Reading a minibinder's interface with a bacterial universal stress protein

The starting design is a 63-residue minibinder modelled with its second strand running alongside a strand of its target, a bacterial universal stress protein. All structures and binding outcomes here are computed, not measured in a laboratory.

Target sequence: MFTNDVSYTNILCPVDFSETSRKAFYRAVGYARLFGAKLTILHVREGGPPSSVDDVEEDHNELTRLEEGLVRRLDELEEDGKVSREERDRMFLEIRGGKPWLEILRFATDDAADLIVMGTHGHTGFRHIFMGSQADRVIRRAKCDVLTVKPDNYDPKLDLS

Starting binder sequence: MEIEIKINFVDDQFKDVKEILKFIEEEGFEFKLDIEMHFNLKPGAQSKSTLDILLTGKKKEEV

Structure prediction before any mutation:
């Protein structure tokens, strides 16, 4: 049997729930299947820590809804034969608060991730700034491989002069 | 003086955690929270959560 030296066992996919991070999610599922790897979806919430009971409850409810949405998407993939129930046993959602680039790097280290699959562009406006600059910092500082996923209509500003 | 409390819970225990937080709030403590959540992404899996509570002071009693 011919084997390739490239192997991943623990894939991390940061998401901000933009269209670009959705594409990165599907790519990460594909790579997790290809390598038989664990897949962790990581969402890092920005904003100050909650300091009231009502704020904590609202955060908990929102995060539960995000989890339910990801489960539904995986249910659809399973129905389409694009993921198995056994592969889903190795798929997780983790939620942290803080600076996204820092928490991504911290989690990657703590969880011993060997591949990060992430988008380089986010939502327009505030979220666009969030993903772009965060991606640059993750790419430069990660000790593991990083695979960047481009949006479908990506137009690189290539200046060769 | 700062006091750190760490609570590990699953989803059906959130109501109990909420009661703990309500008590802390009613006693006039000021606090900061950090929530970490872990979900396995298969149907029927329970979340596992950690709530880290840092008590940073107490509001002055009615002046």
């Amino acid at each position: 049997m011919f084997t390739n030296d490239v192997s991943y066992t623990n894939i991390l996919c940061p998401v901000d729930f933009s269209e670009t991070s959705r594409k990165a999610f599907y790519r990460a599922v594909g790579y997790a299947r290809l390598f038989g790897a664990k897949l962790t979806i990581l969402h890092v919430r920005e904003g100050g820590p909650p300091s009231s009971v009502d704020d904590v409850e609202e955060d908990h409810n929102e995060l539960t809804r995000l989890e339910e949405g990801l489960v539904r998407r995986l249910d659809e993939l399973e129905e389409d034969g694009k993921v198995s129930r056994e592969e889903r046993d190795r798929m997780f959602l983790e939620i942290r608060g803080g600076k996204p680039w820092l928490e991504i790097l911290r989690f990657a280290t703590d969880d011993a991730a060997d591949l990060i699959v992430m988008g380089t562009h986010g939502h327009t406006g505030f979220r666009h700034i969030f993903m772009g600059s965060q991606a640059d910092r993750v790419i430069r500082r990660a000790k593991c491989d990083v695979l960047t996923v481009k949006p479908d209509n990506y137009d690189p500003k290539l200046d060769l002069s | 003086m700062e006091i750190e409390i760490k609570i590990n819970f699953v989803d059906d225990q959130f109501k109990d955690v909420k009661e703990i937080l309500k008590f802390i709030e009613e006693e006039g403590f000021e606090f900061k929270l950090d929530i970490e959540m872990h979900f396995n992404l298969k149907p029927g899996a329970q979340s596992k959560s950690t709530l880290d509570i840092l008590l940073t002071g107490k509001k002055k009693e009615e002046v």

The binder's second strand makes backbone hydrogen bonds to target P50, L93 and I95, and the loop after it reaches target R88 and M91. Its first helix rests against target V53, V56, E57 and H60. Each round makes one substitution in the working design, the best binder so far.

Q: Is the I35A variant, altered in the second strand, a weaker or stronger partner for the target?

A: Weaker, the prediction says. Binder I35 only grazes target R45, I95, R96 and G97, yet with alanine the complex has no reliable placement. Such light contacts do not explain the loss.

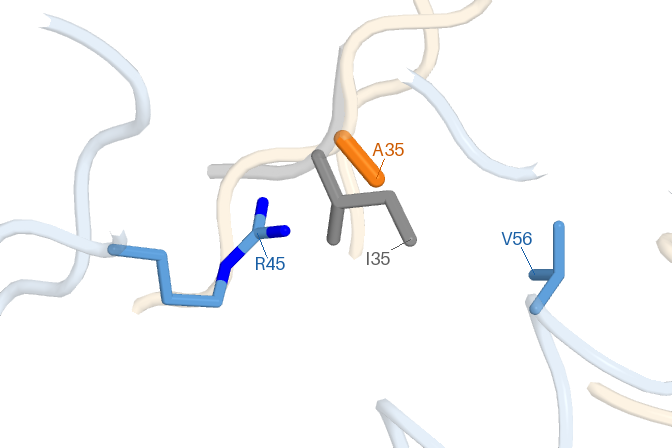
I35A near target R45 and V56, with the old side chain gray, the new one orange and target residues blue. Only one of the repeated predictions is pictured each time, with dashes for its possible hydrogen bonds; the text goes by what most predictions agree on, which may be fewer bonds.

Q: Does E36D, next along the strand, make this a better binder?

A: No, it is predicted to be worse. Binder E36 lies against target R96 and forms a salt bridge with it. Aspartate keeps the charge but is one carbon shorter, and the binding arrangement becomes uncertain. Reach may matter in this design.

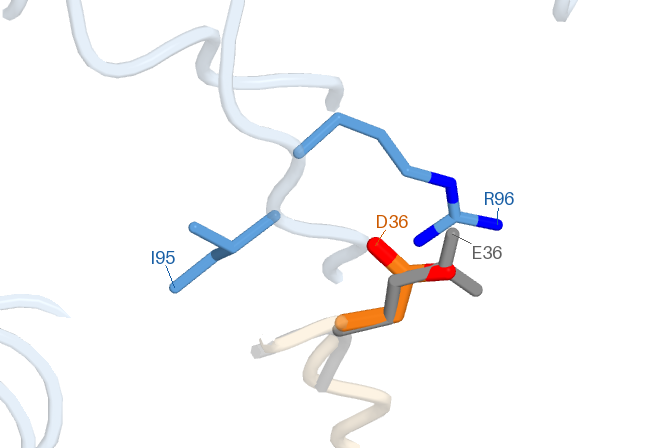
E36D with target I95 and R96.

Q: Does N40R, at the strand's end, leave the target bound more firmly than the working design does?

A: No, less firmly, by prediction. Binder N40 hydrogen-bonds to the backbone of target D89 and rests on F92. The arginine variant finds no dependable position, perhaps because a long side chain fits poorly here.

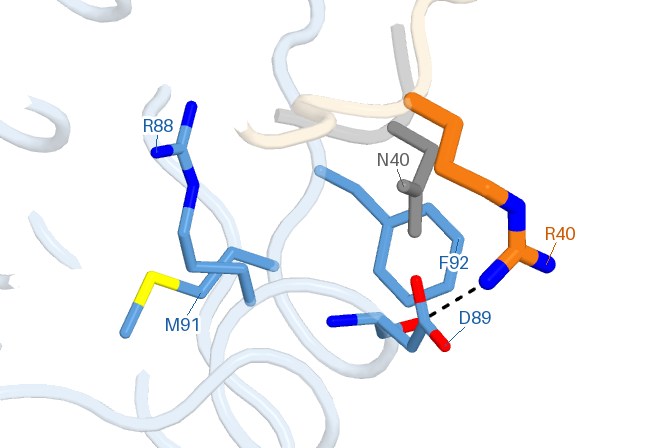
N40R with target R88, D89, M91 and F92.

Q: Is L33D, early in the strand, better, worse or the same for binding?

A: Much worse, as computed. Binder L33 touches target P50 and V56 and shares a backbone hydrogen bond with P50. With aspartate, no convincing complex emerges. A charge beside these nonpolar residues is probably costly.

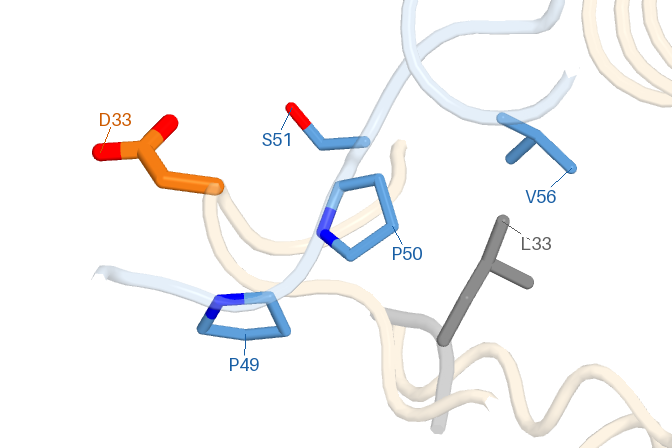
L33D, laid onto the earlier design's pose, with target P49, P50, S51 and V56.

Q: Would ordering F39K, late in the strand, give me a better binder than I have now?

A: Yes, a much better one is predicted. Binder F39 presses against target E67 and L93. Lysine keeps the backbone hydrogen bond to L93 and forms a salt bridge with E67, giving that acid a partner the ring could not supply. This likely drives the gain.

Binder S47 also gains a hydrogen bond to E67, although binder D11 now brings a like charge near it. Binder M37 trades target L63 for L93, and binder K42 loses its salt bridge to target D89. F39K enters the working design.

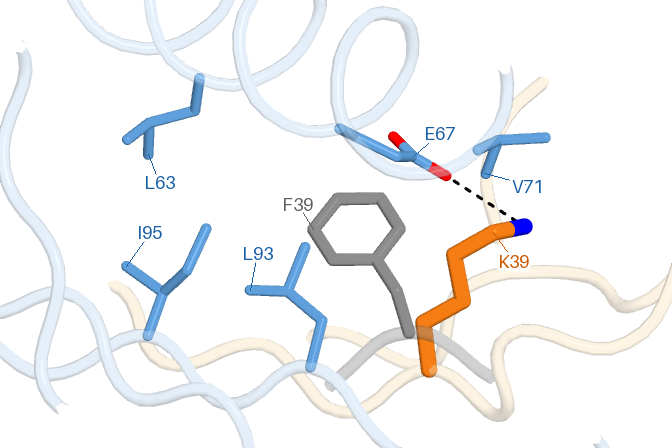
F39K with target L63, E67, V71, L93 and I95.

Q: Is the neighbouring H38L variant a weaker or stronger partner?

A: Far weaker, it appears from the model. Binder H38 lies against target F92 and E94 and hydrogen-bonds to E94. Leucine's side chain cannot make that bond, which may be why the variant cannot be placed with confidence.

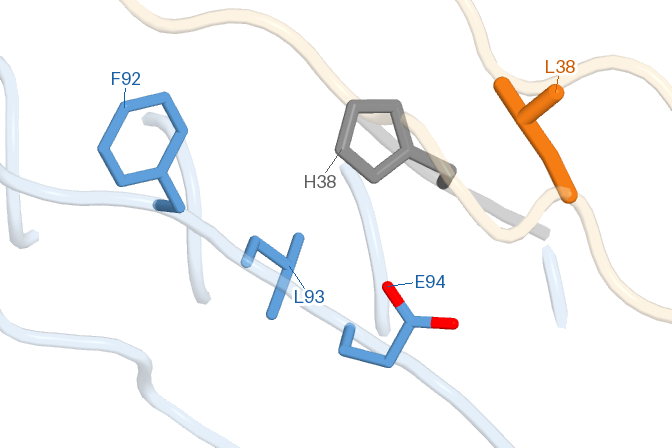
H38L with target F92, L93 and E94.

Q: Does L41I, in the loop after the strand, improve the binder?

A: No, predicted binding is far worse. Binder L41 nestles among target L74, M91, F92 and L93, while its backbone hydrogen-bonds to R88 and M91. With isoleucine the fit is unresolved. Both residues are nonpolar and equal in size, so branching closer to the backbone is the likely problem.

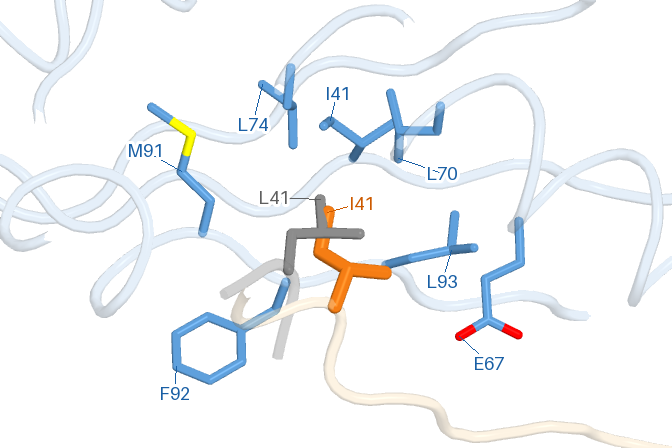
Binder L41I with target I41, E67, L70, L74, M91, F92 and L93.

Q: Does M37I, in mid-strand, hold the target more firmly?

A: No, about as firmly in the calculation. Isoleucine keeps methionine's packing and backbone hydrogen bond with target I95, and touches target L63 in place of L93. This nonpolar patch seems to accept either shape. M37 stays.

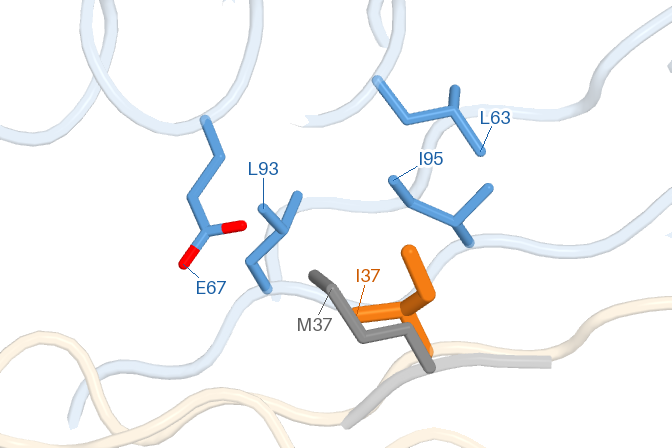
M37I with target L63, E67, L93 and I95.

Q: Is N40M better, worse or the same as the working design?

A: Worse, by prediction. Binder N40 now hydrogen-bonds to the backbones of target D89 and M91. Methionine loses both bonds and simply rests on D89 and F92, while binder K42 regains its salt bridge to D89. As with arginine, length may be the difficulty.

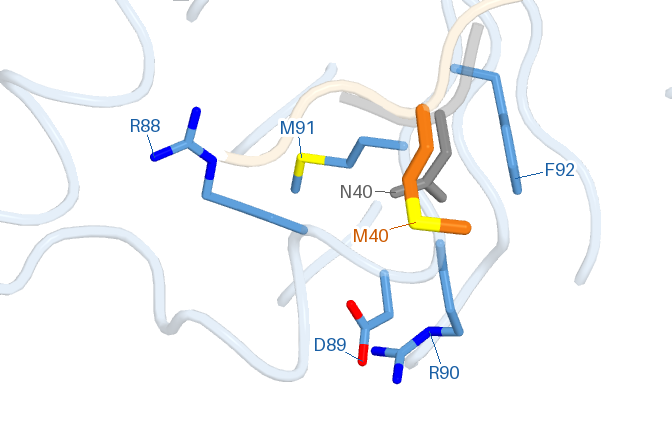
N40M with target R88, D89, R90, M91 and F92.

Q: Would ordering K18H, in the first helix, give me a better binder?

A: No, the model expects an equivalent one. Histidine still touches target V53 and E57 but gives up lysine's salt bridge to E57, which therefore seems dispensable. Elsewhere, binder K42 settles against target D89, and binder N40 loses its bond to target M91. K18 stays.

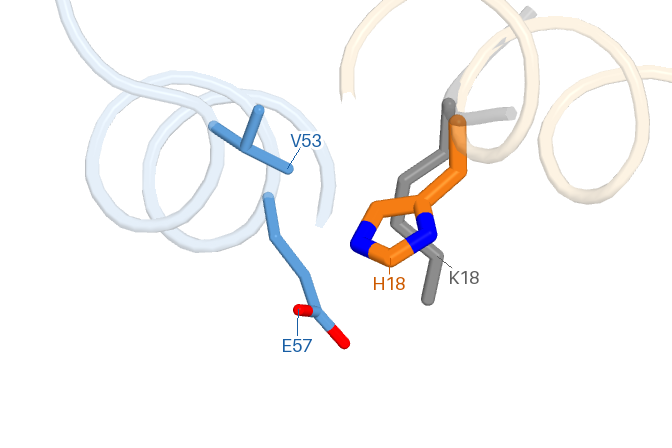
K18H with target V53 and E57.

Q: Is the F31D variant, near the start of the second strand, a weaker or stronger partner?

A: Weaker, as modelled. Binder F31 covers target S51 and S52, whereas aspartate makes no lasting contact. Its neighbours also let go: binder K32 leaves target P49, binder L33 loses its backbone bond to P50, and binder D34 loses a salt bridge to R45. The ring probably holds this end of the strand down.

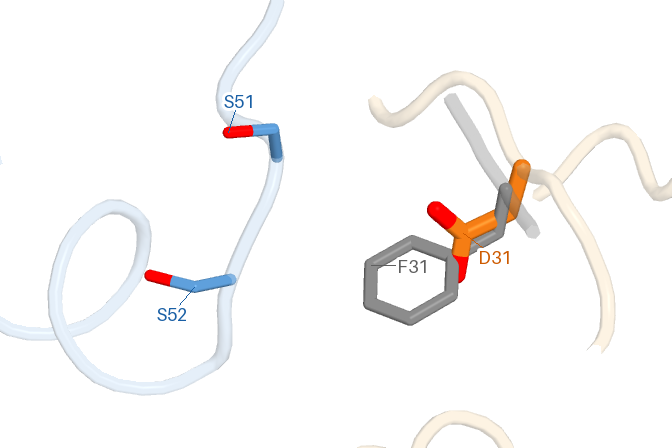
F31D with target S51 and S52.

Q: Does F14W, in the first helix, make this a better binder?

A: No, predicted binding is about the same. Tryptophan covers the same target residues as phenylalanine, V56, E57 and H60, so the larger ring seems to add little. Binder N40 gains a hydrogen bond to the backbone of target R88, while binder I35 loses its backbone bond to target R45. F14 stays.

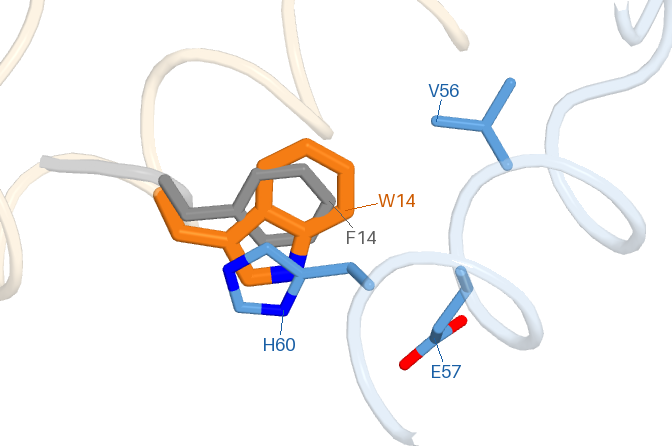
F14W with target V56, E57 and H60.

Q: Does E36D, now tried alongside K39, leave the target bound more firmly?

A: No, about as firmly, the prediction says. Glutamate's salt bridge to target R96 disappears, and aspartate only brushes I95, R96 and G97. This substitution hurt the starting design, so the interface with K39 may depend less on that bridge. E36 stays.

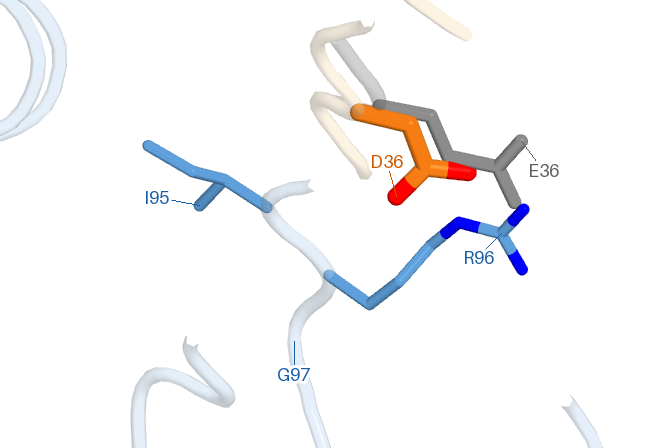
E36D with target I95, R96 and G97.

Q: Is L33A better, worse or the same for binding?

A: Better, as computed. Alanine gives up leucine's packing on target P50 and V56 but keeps the backbone bond to P50. Binder I35 and M37 now reach target L63, with M37 leaving L93, and binder K42 touches target D89. A small side chain may let the strand settle without the charge that aspartate brought. L33A joins the working design.

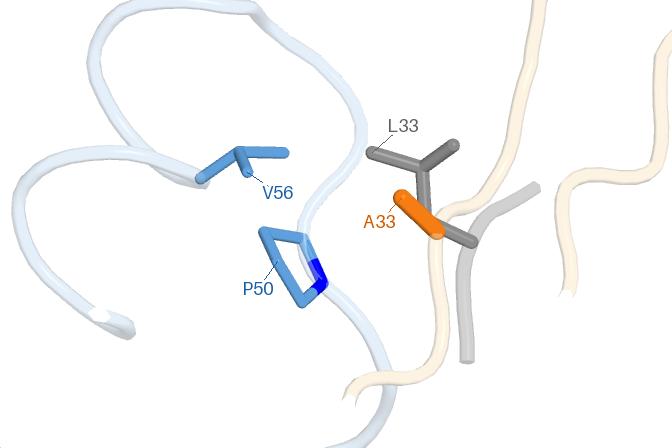
L33A with target P50 and V56.

Q: Would ordering D34L, one position along, give me a better binder?

A: Yes, a better one is expected. Binder D34 only skims target P49 and G97, whereas leucine lies against G97. Binder I35 also gains contact with target V56, and binder E36 hydrogen-bonds to the backbone of G97. Glycine has no side chain, which may leave room for leucine to lie close. D34L is carried forward.

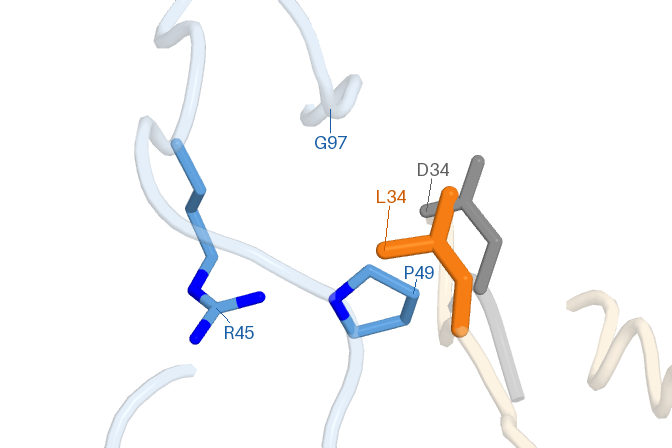
D34L with target R45, P49 and G97.

Q: Is the N40G variant a weaker or stronger partner?

A: Apparently neither, in the model. Glycine loses asparagine's hydrogen bonds to target D89 and M91 and only faintly contacts M91 and F92. Those bonds thus seem optional here, and bulk better explains the arginine and methionine results. N40 stays.

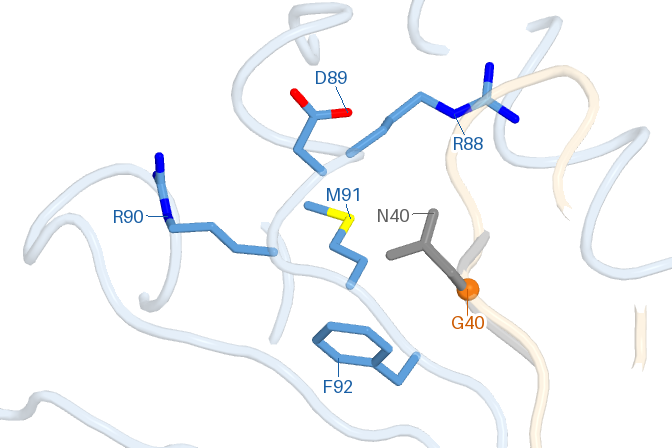
N40G with target R88, D89, R90, M91 and F92.

Q: Does F14Y make this a better binder?

A: No, it is predicted to be much the same. Tyrosine keeps phenylalanine's contacts with target E57 and H60 but loses V56, and binder F9 slips off H60. The site seems tolerant of different aromatic rings. F14 stays.

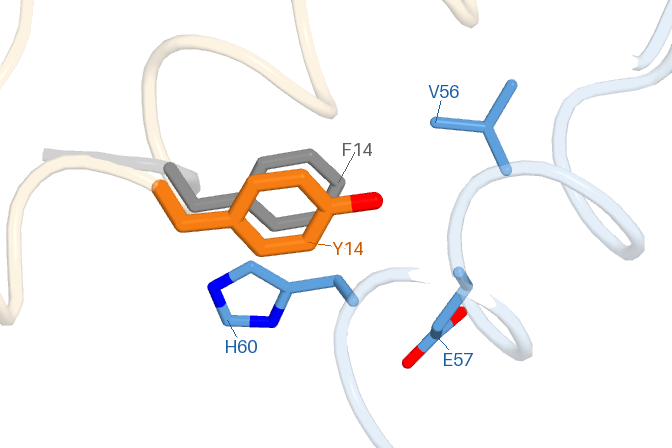
F14Y with target V56, E57 and H60.

The best design overall carries F39K, L33A and D34L. It is predicted to bind far better than the start, with a confidently modelled interface.

Final binder sequence: MEIEIKINFVDDQFKDVKEILKFIEEEGFEFKALIEMHKNLKPGAQSKSTLDILLTGKKKEEV

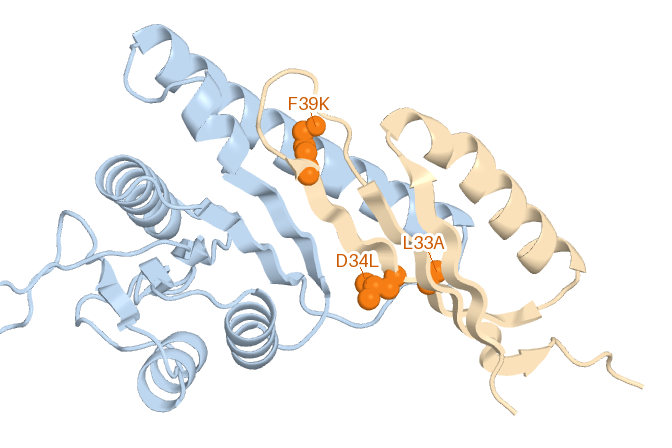
The final complex, with the target pale blue, the binder pale orange and the side chains that differ from the start as orange spheres.

The predictions favor a binder whose strand and following loop make backbone hydrogen bonds to target P50, M91, L93 and I95. Along that stretch they favor lysine at binder position 39 to pair with target E67, histidine at 38 to hydrogen-bond with target E94, and leucine at 41 in the nonpolar patch around target L74 and L93. At the other end they favor phenylalanine at 31 over target S51 and S52, alanine at 33 beside target P50, leucine at 34 against target G97, and isoleucine at 35, which ends up touching target V56, H60 and L63.

Other binder positions are more forgiving in the models. Position 14 takes any of the three aromatics tried, 18 takes lysine or histidine, 37 methionine or isoleucine, and 40 asparagine or glycine. Glutamate is the safer choice at 36, since aspartate is tolerated only with K39 present. The predictions argue against aspartate at 31 or 33, alanine at 35, leucine at 38, long side chains at 40 and isoleucine at 41.